# Designing a minibinder for a PaaI family thioesterase

The binder covers a surface where a helix of the target lies beside the exposed edge of a β-sheet. The target is a PaaI family thioesterase from Cupriavidus, and the binder is a 90-residue minibinder. All the structures and binding effects described here come from computation, and none has been measured.

Target sequence: MSESADWQQRISIVLALPLNVYIGLAWEGSKGGVARTGFVVKQEHLALGSLHAAMLYAAMEATCLFALLPAMGKEDHAVTHDFHASVMRAIGLGETCEIEARVVKHGRSLAFVDAGATAAGNLVATARVTKSIV

Starting binder sequence: GIEAVKQRLLDMGKFEEVSVEVLIIPSEDGKTITFIVILNLRRKPSPKDEFPPVRIVVETFTVPVGATNVEELILEKVQKLADRVELAFR

Predicted structure:
């Protein structure tokens, strides 16, 4: 096993949560308060022929955590306090969703993170997330 | 096996490193074991990269304690993960 950051192992554990495995979420890097993830829309993700919005809610929330993890203490946990999202565009089977989250403020007990999702270069969803640091 | 899948991904010409890691999580009641199969990739660097060019994808499976097909299931999940990576990079 090569050397890796402790927070990177935590990313793998979060990706292994059943919801994230169901999504097929891929972590695509974290640096400087920014994280990126992606997934491909599969048949089981669909509602009425397009991506179920809850897949985007879950992916954006996880990505917000991945943006915070590199700066969090090893014993710290971030619990979602508030989550507000808008989905603006339908996404079809086989399309790739790319998610980026950016920490707005990492305070002592609260962190504020923005997230966005794109498909084929078009904005499809945004979220504002408040995490409690516990 | 697993080495052949790793070579398949390296042969795409886009990755400088591919590795597989497995985490083992026994259930609280001791009757089952969950395996977390992790595929780590490092894409060849580009001068335009803002981020380290890394990717982690994960699959899991759960078996009863004493199961004898664990190696087969690990390989199956590694193949599934490799298929996802190939699709994402086409």
């Amino acid at each position: 096993m090569s050397e890796s950051a402790d927070w990177q192992q935590r990313i793998s554990i979060v990706l292994a949560l059943p919801l994230n495995v169901y999504i097929g979420l891929a972590w695509e890097g974290s640096k400087g308060g920014v994280a990126r993830t992606g997934f491909v829309v599969k048949q089981e993700h669909l509602a009425l022929g397009s991506l179920h919005a809850a897949m985007l809610y879950a992916a954006m929330e996880a990505t917000c955590l991945f943006a915070l993890l590199p700066a969090m203490g090893k014993e710290d946990h971030a619990v979602t306090h508030d989550f507000h999202a808008s989905v603006m565009r339908a996404i079809g089977l086989g399309e790739t969703c790319e998610i980026e989250a950016r920490v707005v403020k990492h305070g002592r007990s609260l962190a504020f993170v923005d997230a966005g999702a794109t498909a084929a270069g078009n904005l499809v969803a945004t979220a504002r997330v408040t995490k409690s640091i516990v | 096996g697993i080495e052949a899948v790793k070579q398949r991904l390296l042969d795409m010409g886009k990755f400088e490193e591919v590795s597989v890691e497995v985490l083992i999580i026994p259930s609280e009641d001791g009757k089952t074991i969950t395996f977390i199969v992790i595929l780590n990739l490092r894409r060849k660097p580009s001068p335009k990269d803002e981020f380290p060019p890394v990717r982690i994808v994960v699959e899991t499976f759960t078996v009863p304690v004493g199961a004898t097909n664990v190696e087969e299931l690990i390989l199956e999940k590694v193949q599934k993960l490799a298929d996802r990576v190939e699709l994402a990079f086409r």

At the outset, the binder's third strand runs along the target's sheet edge at Trp27 and reaches Leu15 and Ala16 on the target's helix. The binder loop just before that strand lays Phe51 over the target's Gly29, Ser30, Lys31, Val34, Ala35 and Arg36. Each variant makes one mutation in the current lead, the best binder so far, and is compared with it.

## The third strand and the loop before it

V58A shortens a valine on the binder's third strand that rests against the target's Leu15 and Ala16. Would this variant be a stronger or a weaker candidate for binding?

Result: Weaker, the prediction suggests. Alanine still touches both residues, but the binder's Thr60 loses contact with Ala16. The smaller side chain probably fills the space against the helix less well, and new contacts from the binder's Arg55 and Leu87 do not compensate.

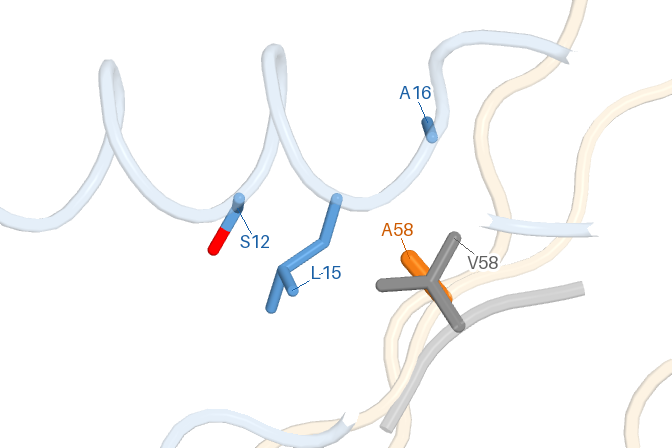
V58A beside the target's Ser12, Leu15 and Ala16, with the old side chain in gray, the new one in orange and target residues in blue. Here and below, any dashes link polar atoms that lie close in one sampled model; the text follows the consensus of the predictions, so the two can differ.

The binder's Ile56, on the same strand, lies against the target's Leu15 and Trp27 and shares a backbone hydrogen bond with Trp27. Does I56R weaken or strengthen the grip?

Result: It is predicted to strengthen it, and this variant becomes the current lead. Arginine keeps those contacts and adds hydrogen bonds to the target's Ser12 and to the side chain and backbone of Gln8. Its hydrocarbon stem can cover the nonpolar patch while its tip reaches polar groups, which may explain the gain in this setting. Meanwhile the binder's Glu50 trades a salt bridge with the target's Arg36 for a backbone hydrogen bond to Lys31.

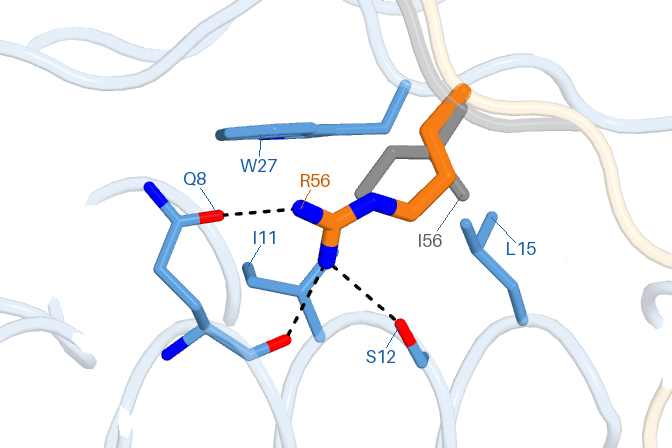
I56R with the target's Gln8, Ile11, Ser12, Leu15 and Trp27.

E50M replaces that loop glutamate, now bonded to the target's Lys31, with an uncharged methionine. Does it undermine what the current lead does well?

Result: No, it keeps pace in the prediction. Methionine only grazes Lys31, so the lost hydrogen bond appears dispensable. Glu50 stays.

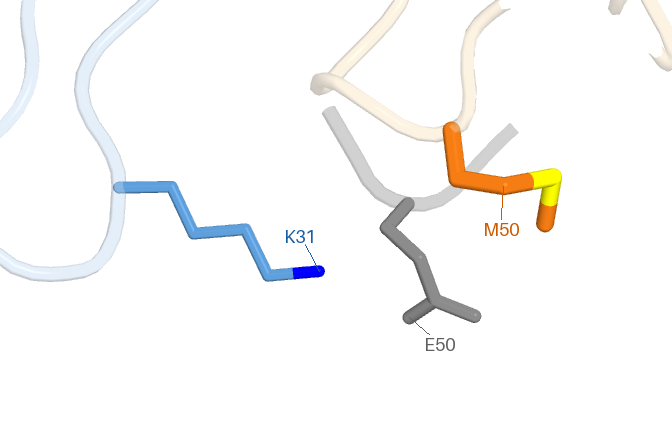
E50M near the target's Lys31.

R56L puts leucine in place of the binder arginine that reaches the target's Gln8, Ser12, Leu15 and Trp27. How does it alter the interaction?

Result: The predicted interaction is greatly diminished. Leucine keeps its packing and backbone bond with Trp27 but loses Gln8, Ser12 and Leu15, while the binder's Glu50 loses its bond to Lys31. Being nonpolar is evidently not enough: leucine's shape may keep it from settling against the helix.

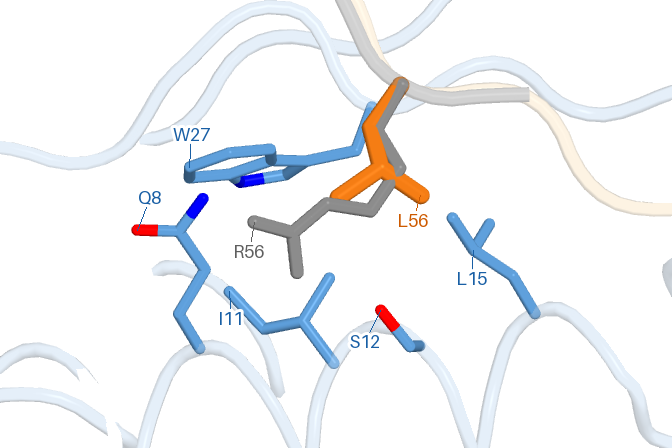
R56L with the target's Gln8, Ile11, Ser12, Leu15 and Trp27.

R56H swaps the same arginine, which spans the target's helix and sheet edge, for a compact ring. How does this variant bind compared with the current lead?

Result: Far more weakly, as modelled. The binder cannot be placed with confidence, so there are no reliable contacts to explain the drop. A rigid ring may simply fit poorly here. Arg56 stays.

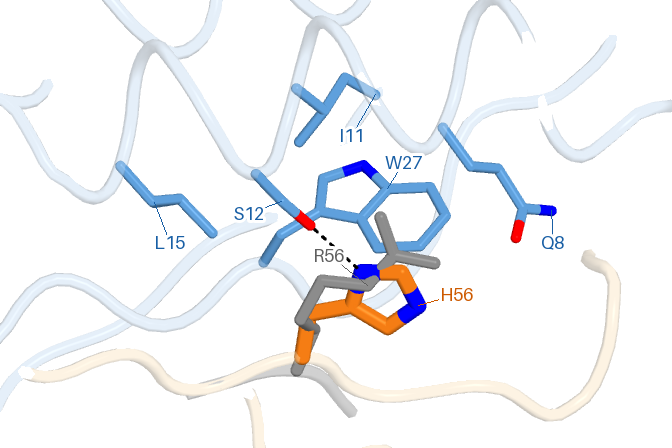
R56H with the target's Gln8, Ile11, Ser12, Leu15 and Trp27.

## Along the target's sheet edge

E59V removes the charge from a third-strand glutamate that only brushes the target's Val21. Is the variant a stronger or a weaker candidate?

Result: Neither; it is predicted to be about equivalent and is not kept. Valine is just as marginal a neighbor of Val21, and probably too distant to make a useful hydrophobic contact. The binder's Arg84 gains a hydrogen bond to the backbone of the target's Gly24, without evident benefit.

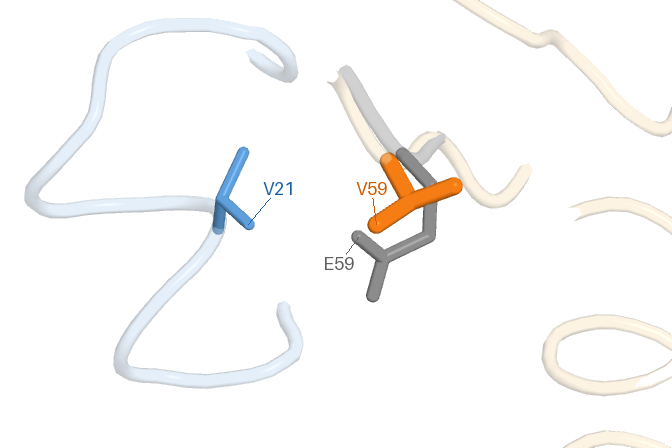
E59V near the target's Val21.

The binder's Val57 sits against Ala26 on the target's edge strand. Does V57D, which introduces a negative charge, loosen or tighten the grip?

Result: The computed grip tightens, and the current lead now carries both I56R and V57D. Aspartate itself hardly reaches Ala26. Elsewhere, the binder's Asp49 forms a salt bridge with the target's Arg36 and its Leu87 meets the target's Val40, while its Glu50 lets go of the bond to Lys31. The benefit may be indirect, through a small shift in how the binder sits, since the aspartate's own contacts do not explain it.

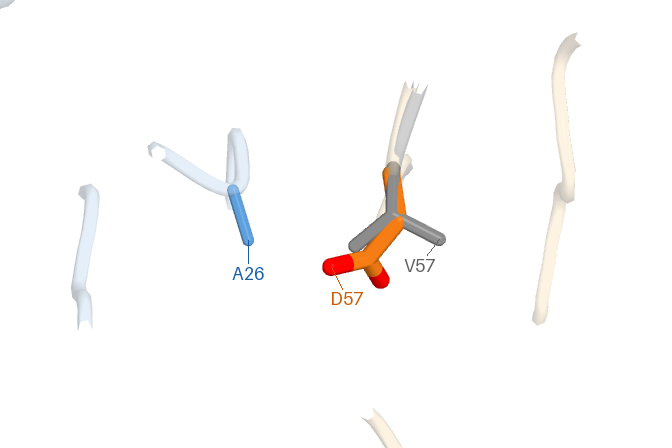
V57D beside the target's Ala26.

R56V places a short, branched side chain where the binder's arginine bonds to the target's Gln8 and Ser12 and covers Leu15 and Trp27. Does it undermine the current lead?

Result: No, predicted binding holds level, and Arg56 stays. Valine gives up the bonds to the helix but keeps Leu15, Trp27 and the backbone pairing. With Asp57 present, that packing seems to suffice. Leucine, which lost Leu15, was tried before Asp57 arrived, so the two are not strictly comparable.

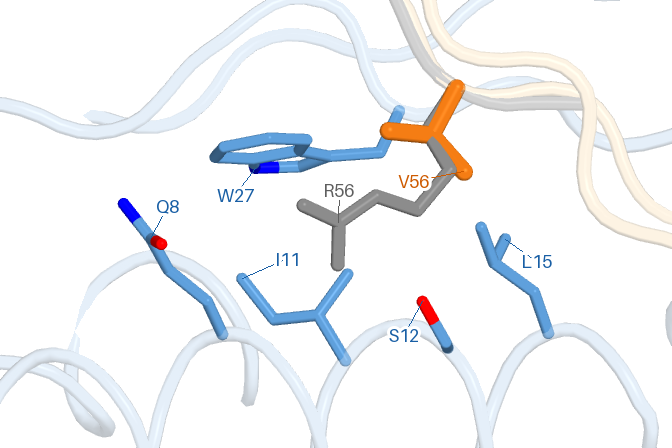
R56V with the target's Gln8, Ile11, Ser12, Leu15 and Trp27.

E50K reverses the charge of the binder's loop glutamate, which by now only skims the target's Lys31. What does this do to the interaction?

Result: The modelled interaction is essentially unaltered, so the mutation is set aside. Lysine also stays at the fringe of Lys31, probably too far out for its charge to matter.

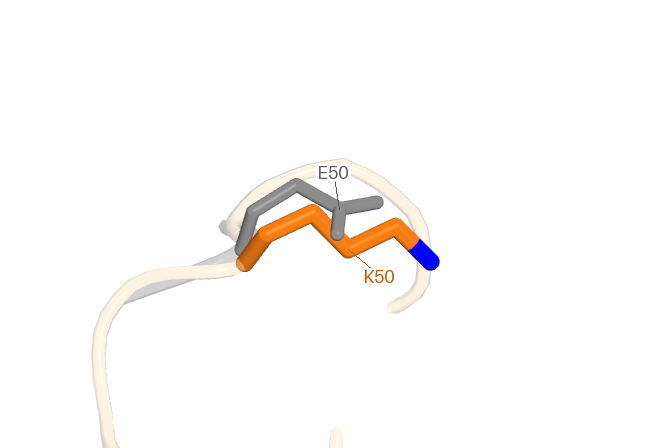
E50K, with no target residue close enough to be drawn.

R56T offers a small, branched side chain with a hydroxyl group in place of the arginine's links to the target's Gln8, Ser12, Leu15 and Trp27. How does this variant compare?

Result: It is expected to bind much as the current lead does, and is not kept. Threonine, shaped like valine, likewise holds Leu15, Trp27 and the backbone bond, which probably accounts for the tie. In the binder's loop, Asp49 loses its salt bridge with the target's Arg36 and Glu50 regains its bond to Lys31.

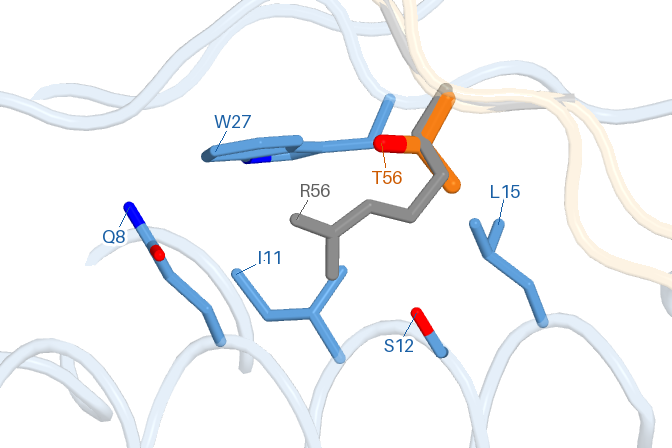
R56T with the target's Gln8, Ile11, Ser12, Leu15 and Trp27.

## The binder's second helix and third strand

On the binder's second helix, Ala88 scarcely reaches the target's Val40. Would A88F, with its large aromatic ring, make a stronger or a weaker candidate?

Result: Neither, by the prediction, and Ala88 stays. Phenylalanine spreads over the target's Glu28, Gly38, Phe39, Val40 and Thr96, yet the broader contact brings no clear gain. The binder's Arg84 also comes near the target's like-charged Lys42, which might offset some benefit, but the contacts do not settle the matter.

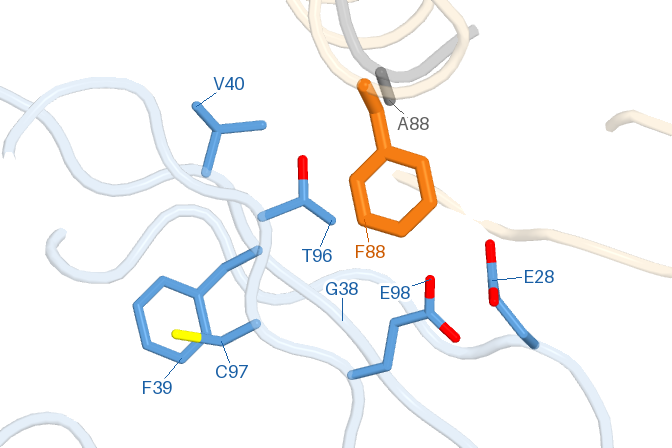
A88F with the target's Glu28, Gly38, Phe39, Val40, Thr96, Cys97 and Glu98.

R56I restores the binder's original isoleucine, replacing the arginine that touches the target's Gln8, Ser12, Leu15 and Trp27. Does the grip weaken or strengthen?

Result: Neither; the predicted grip is essentially unchanged, and Arg56 stays. Isoleucine keeps Leu15, Trp27 and the backbone bond. Arginine outperformed it while position 57 was valine, but does not now that it is aspartate. The worth of arginine's hydrogen bonds thus appears to depend on the neighboring residue.

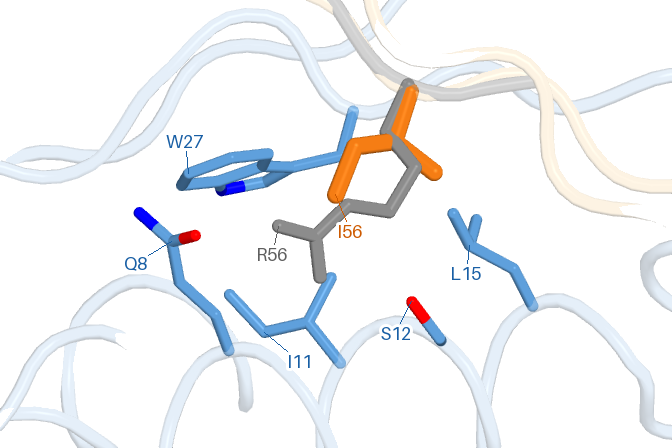
R56I with the target's Gln8, Ile11, Ser12, Leu15 and Trp27.

The binder's Arg55, on the third strand, lies against the target's Ala26 and forms a salt bridge with Glu28. Does R55Y undermine what the current lead does well?

Result: Yes, predicted binding falls. Tyrosine still covers Ala26, but its neutral ring cannot form the salt bridge, which is the likeliest reason. The binder's Ile38 also parts from the target's Ser12, and a new hydrogen bond from the binder's Arg90 to the backbone of the target's Gly94 does not make up the difference.

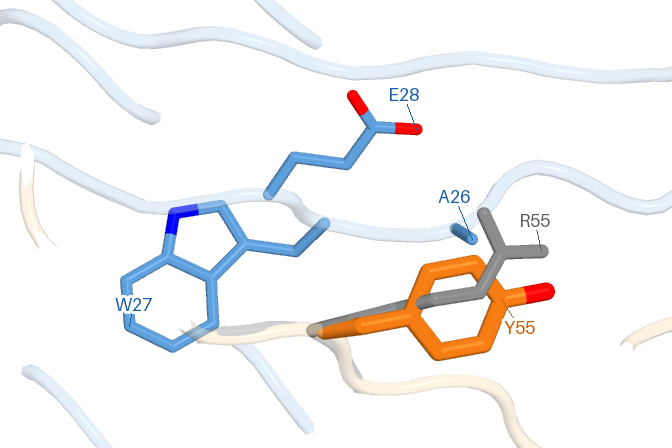
R55Y with the target's Ala26, Trp27 and Glu28.

L87D puts a charge on the binder's second helix, where leucine leans on the target's Val40. How does the interaction change?

Result: Hardly at all, as computed, and the mutation is dropped. Aspartate leaves Val40 and forms a salt bridge with the target's Lys42. Either the two contacts are of similar worth or this position contributes little.

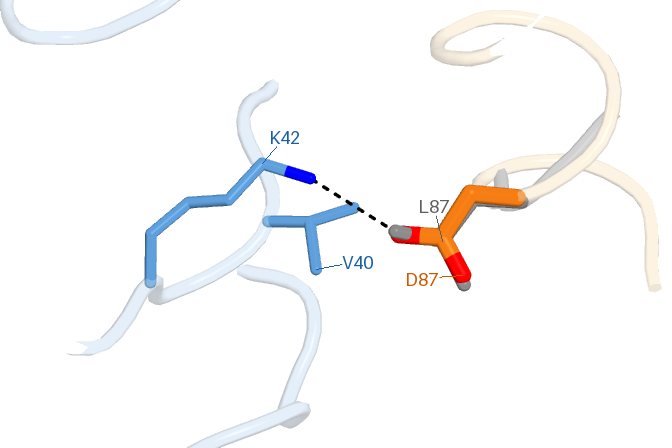
L87D with the target's Val40 and Lys42.

L87M exchanges the same leucine beside the target's Val40 for a more flexible nonpolar side chain. Does this variant bind more tightly or more weakly?

Result: Its predicted binding is about the same, and Leu87 stays. Methionine rests on Val40 as leucine does, so it probably does the same modest job.

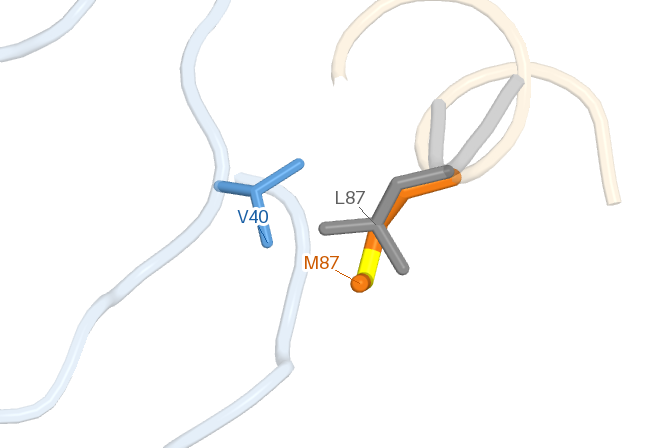
L87M beside the target's Val40.

## Facing the target's helix

R56M keeps a long side chain at the binder position touching the target's Gln8, Ser12, Leu15 and Trp27, but removes the charged tip. Is it a stronger or a weaker candidate?

Result: It seems equivalent in the model and is not kept. Methionine lies against Ser12, Leu15 and Trp27 and preserves the backbone bond. It plausibly stands in for arginine's stem, again suggesting that the tip is optional alongside Asp57.

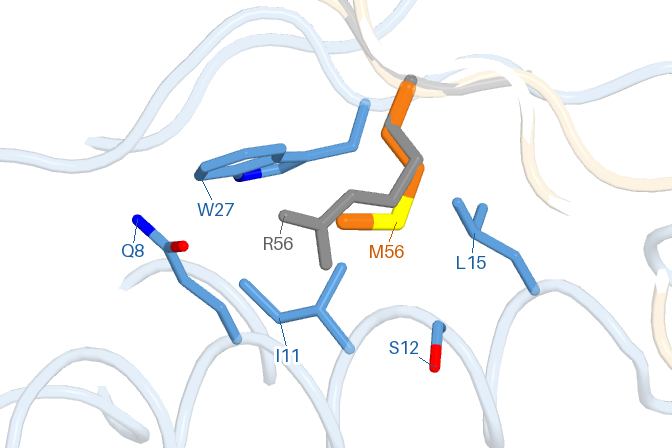
R56M with the target's Gln8, Ile11, Ser12, Leu15 and Trp27.

Leu23, on the binder's first strand, makes only glancing contact with the target's Gln9 and Ile13. Does L23S weaken or strengthen the grip?

Result: Neither, according to the prediction, and Leu23 stays. Serine has no lasting contact with the target, and the binder's Ile38 comes off the target's Ser12. Both losses seem affordable at this margin of the interface.

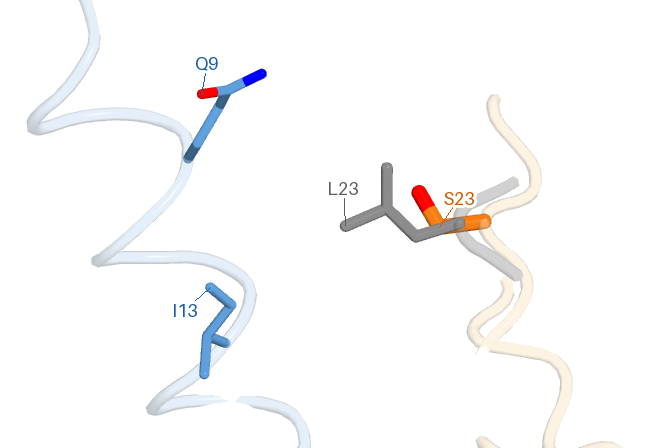
L23S near the target's Gln9 and Ile13.

R56N substitutes a short polar amide for the arginine that bonds to the target's Gln8 and Ser12 and covers Leu15 and Trp27. Does it undermine the current lead?

Result: Yes, it is predicted to bind less well. Asparagine hydrogen-bonds to Ser12 and keeps both kinds of contact with Trp27, but loses Gln8 and Leu15. Every tolerated replacement here retains Leu15, whereas leucine and asparagine do not, so that packing probably matters more than a bond to Ser12.

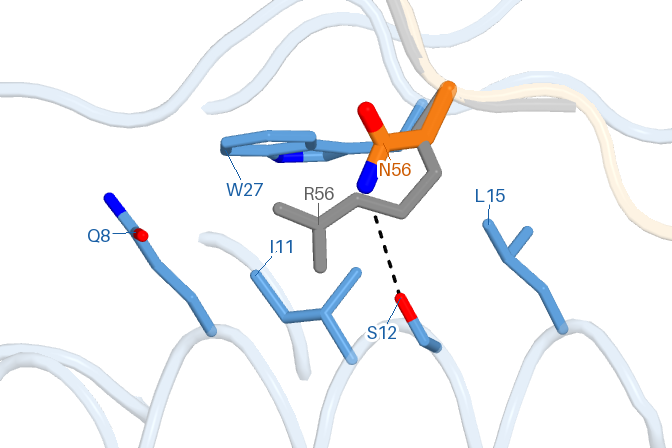
R56N with the target's Gln8, Ile11, Ser12, Leu15 and Trp27.

E59D shortens the binder's glutamate at the fringe of the target's Val21 while keeping its charge. How does it alter the interaction?

Result: The predicted interaction is about the same, and Glu59 stays. Aspartate likewise only brushes Val21, suggesting that the position has little part in binding. Added contacts from the binder's Glu50 and Arg84 make no evident difference.

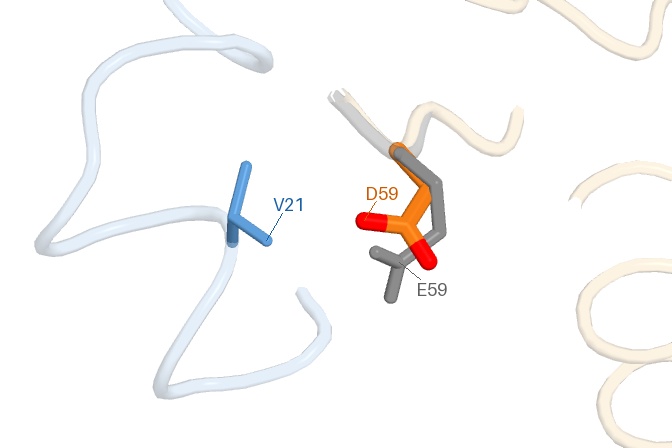
E59D near the target's Val21.

## The complex as a whole

The best design overall carries I56R and V57D. It is predicted to bind far better than the starting design, and its interface is modelled with confidence.

Final binder sequence: GIEAVKQRLLDMGKFEEVSVEVLIIPSEDGKTITFIVILNLRRKPSPKDEFPPVRRDVETFTVPVGATNVEELILEKVQKLADRVELAFR

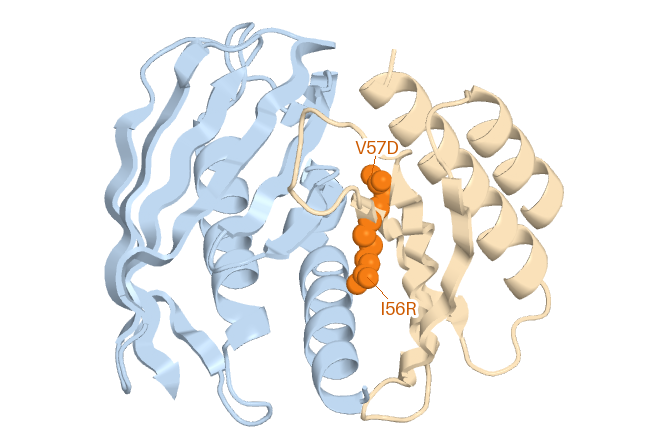
The final complex, with the target in pale blue, the binder in pale orange and the side chains that differ from the start as orange spheres.

## What this target wants from a binder

The predictions favor a binder strand that pairs with the backbone of the target's Trp27 while its side chains cover the adjacent helix. Binder position 56 needs a side chain that reaches both Leu15 and Trp27. Arginine does so and adds hydrogen bonds to Gln8 and Ser12, although valine, threonine, isoleucine and methionine do about as well alongside Asp57. Leucine, histidine and asparagine are best avoided, with the caveat that the first two were tried only alongside Val57.

On either side, the predictions favor arginine at binder position 55, where its positive charge meets the target's Glu28, and aspartate over valine at 57, apparently for indirect reasons. Position 58 calls for a nonpolar side chain with valine's bulk against the target's Leu15 and Ala16. Avoid shrinking it to alanine or trading Arg55 for tyrosine.

The binder's Phe51, Pro52, Val54 and Ile36 also contact the target in both the starting and final models, but they were never mutated, so their worth is untested. Binder positions 23, 50, 59, 87 and 88 tolerate the mutations tried, and neither added bulk nor altered charge there brings a predicted gain.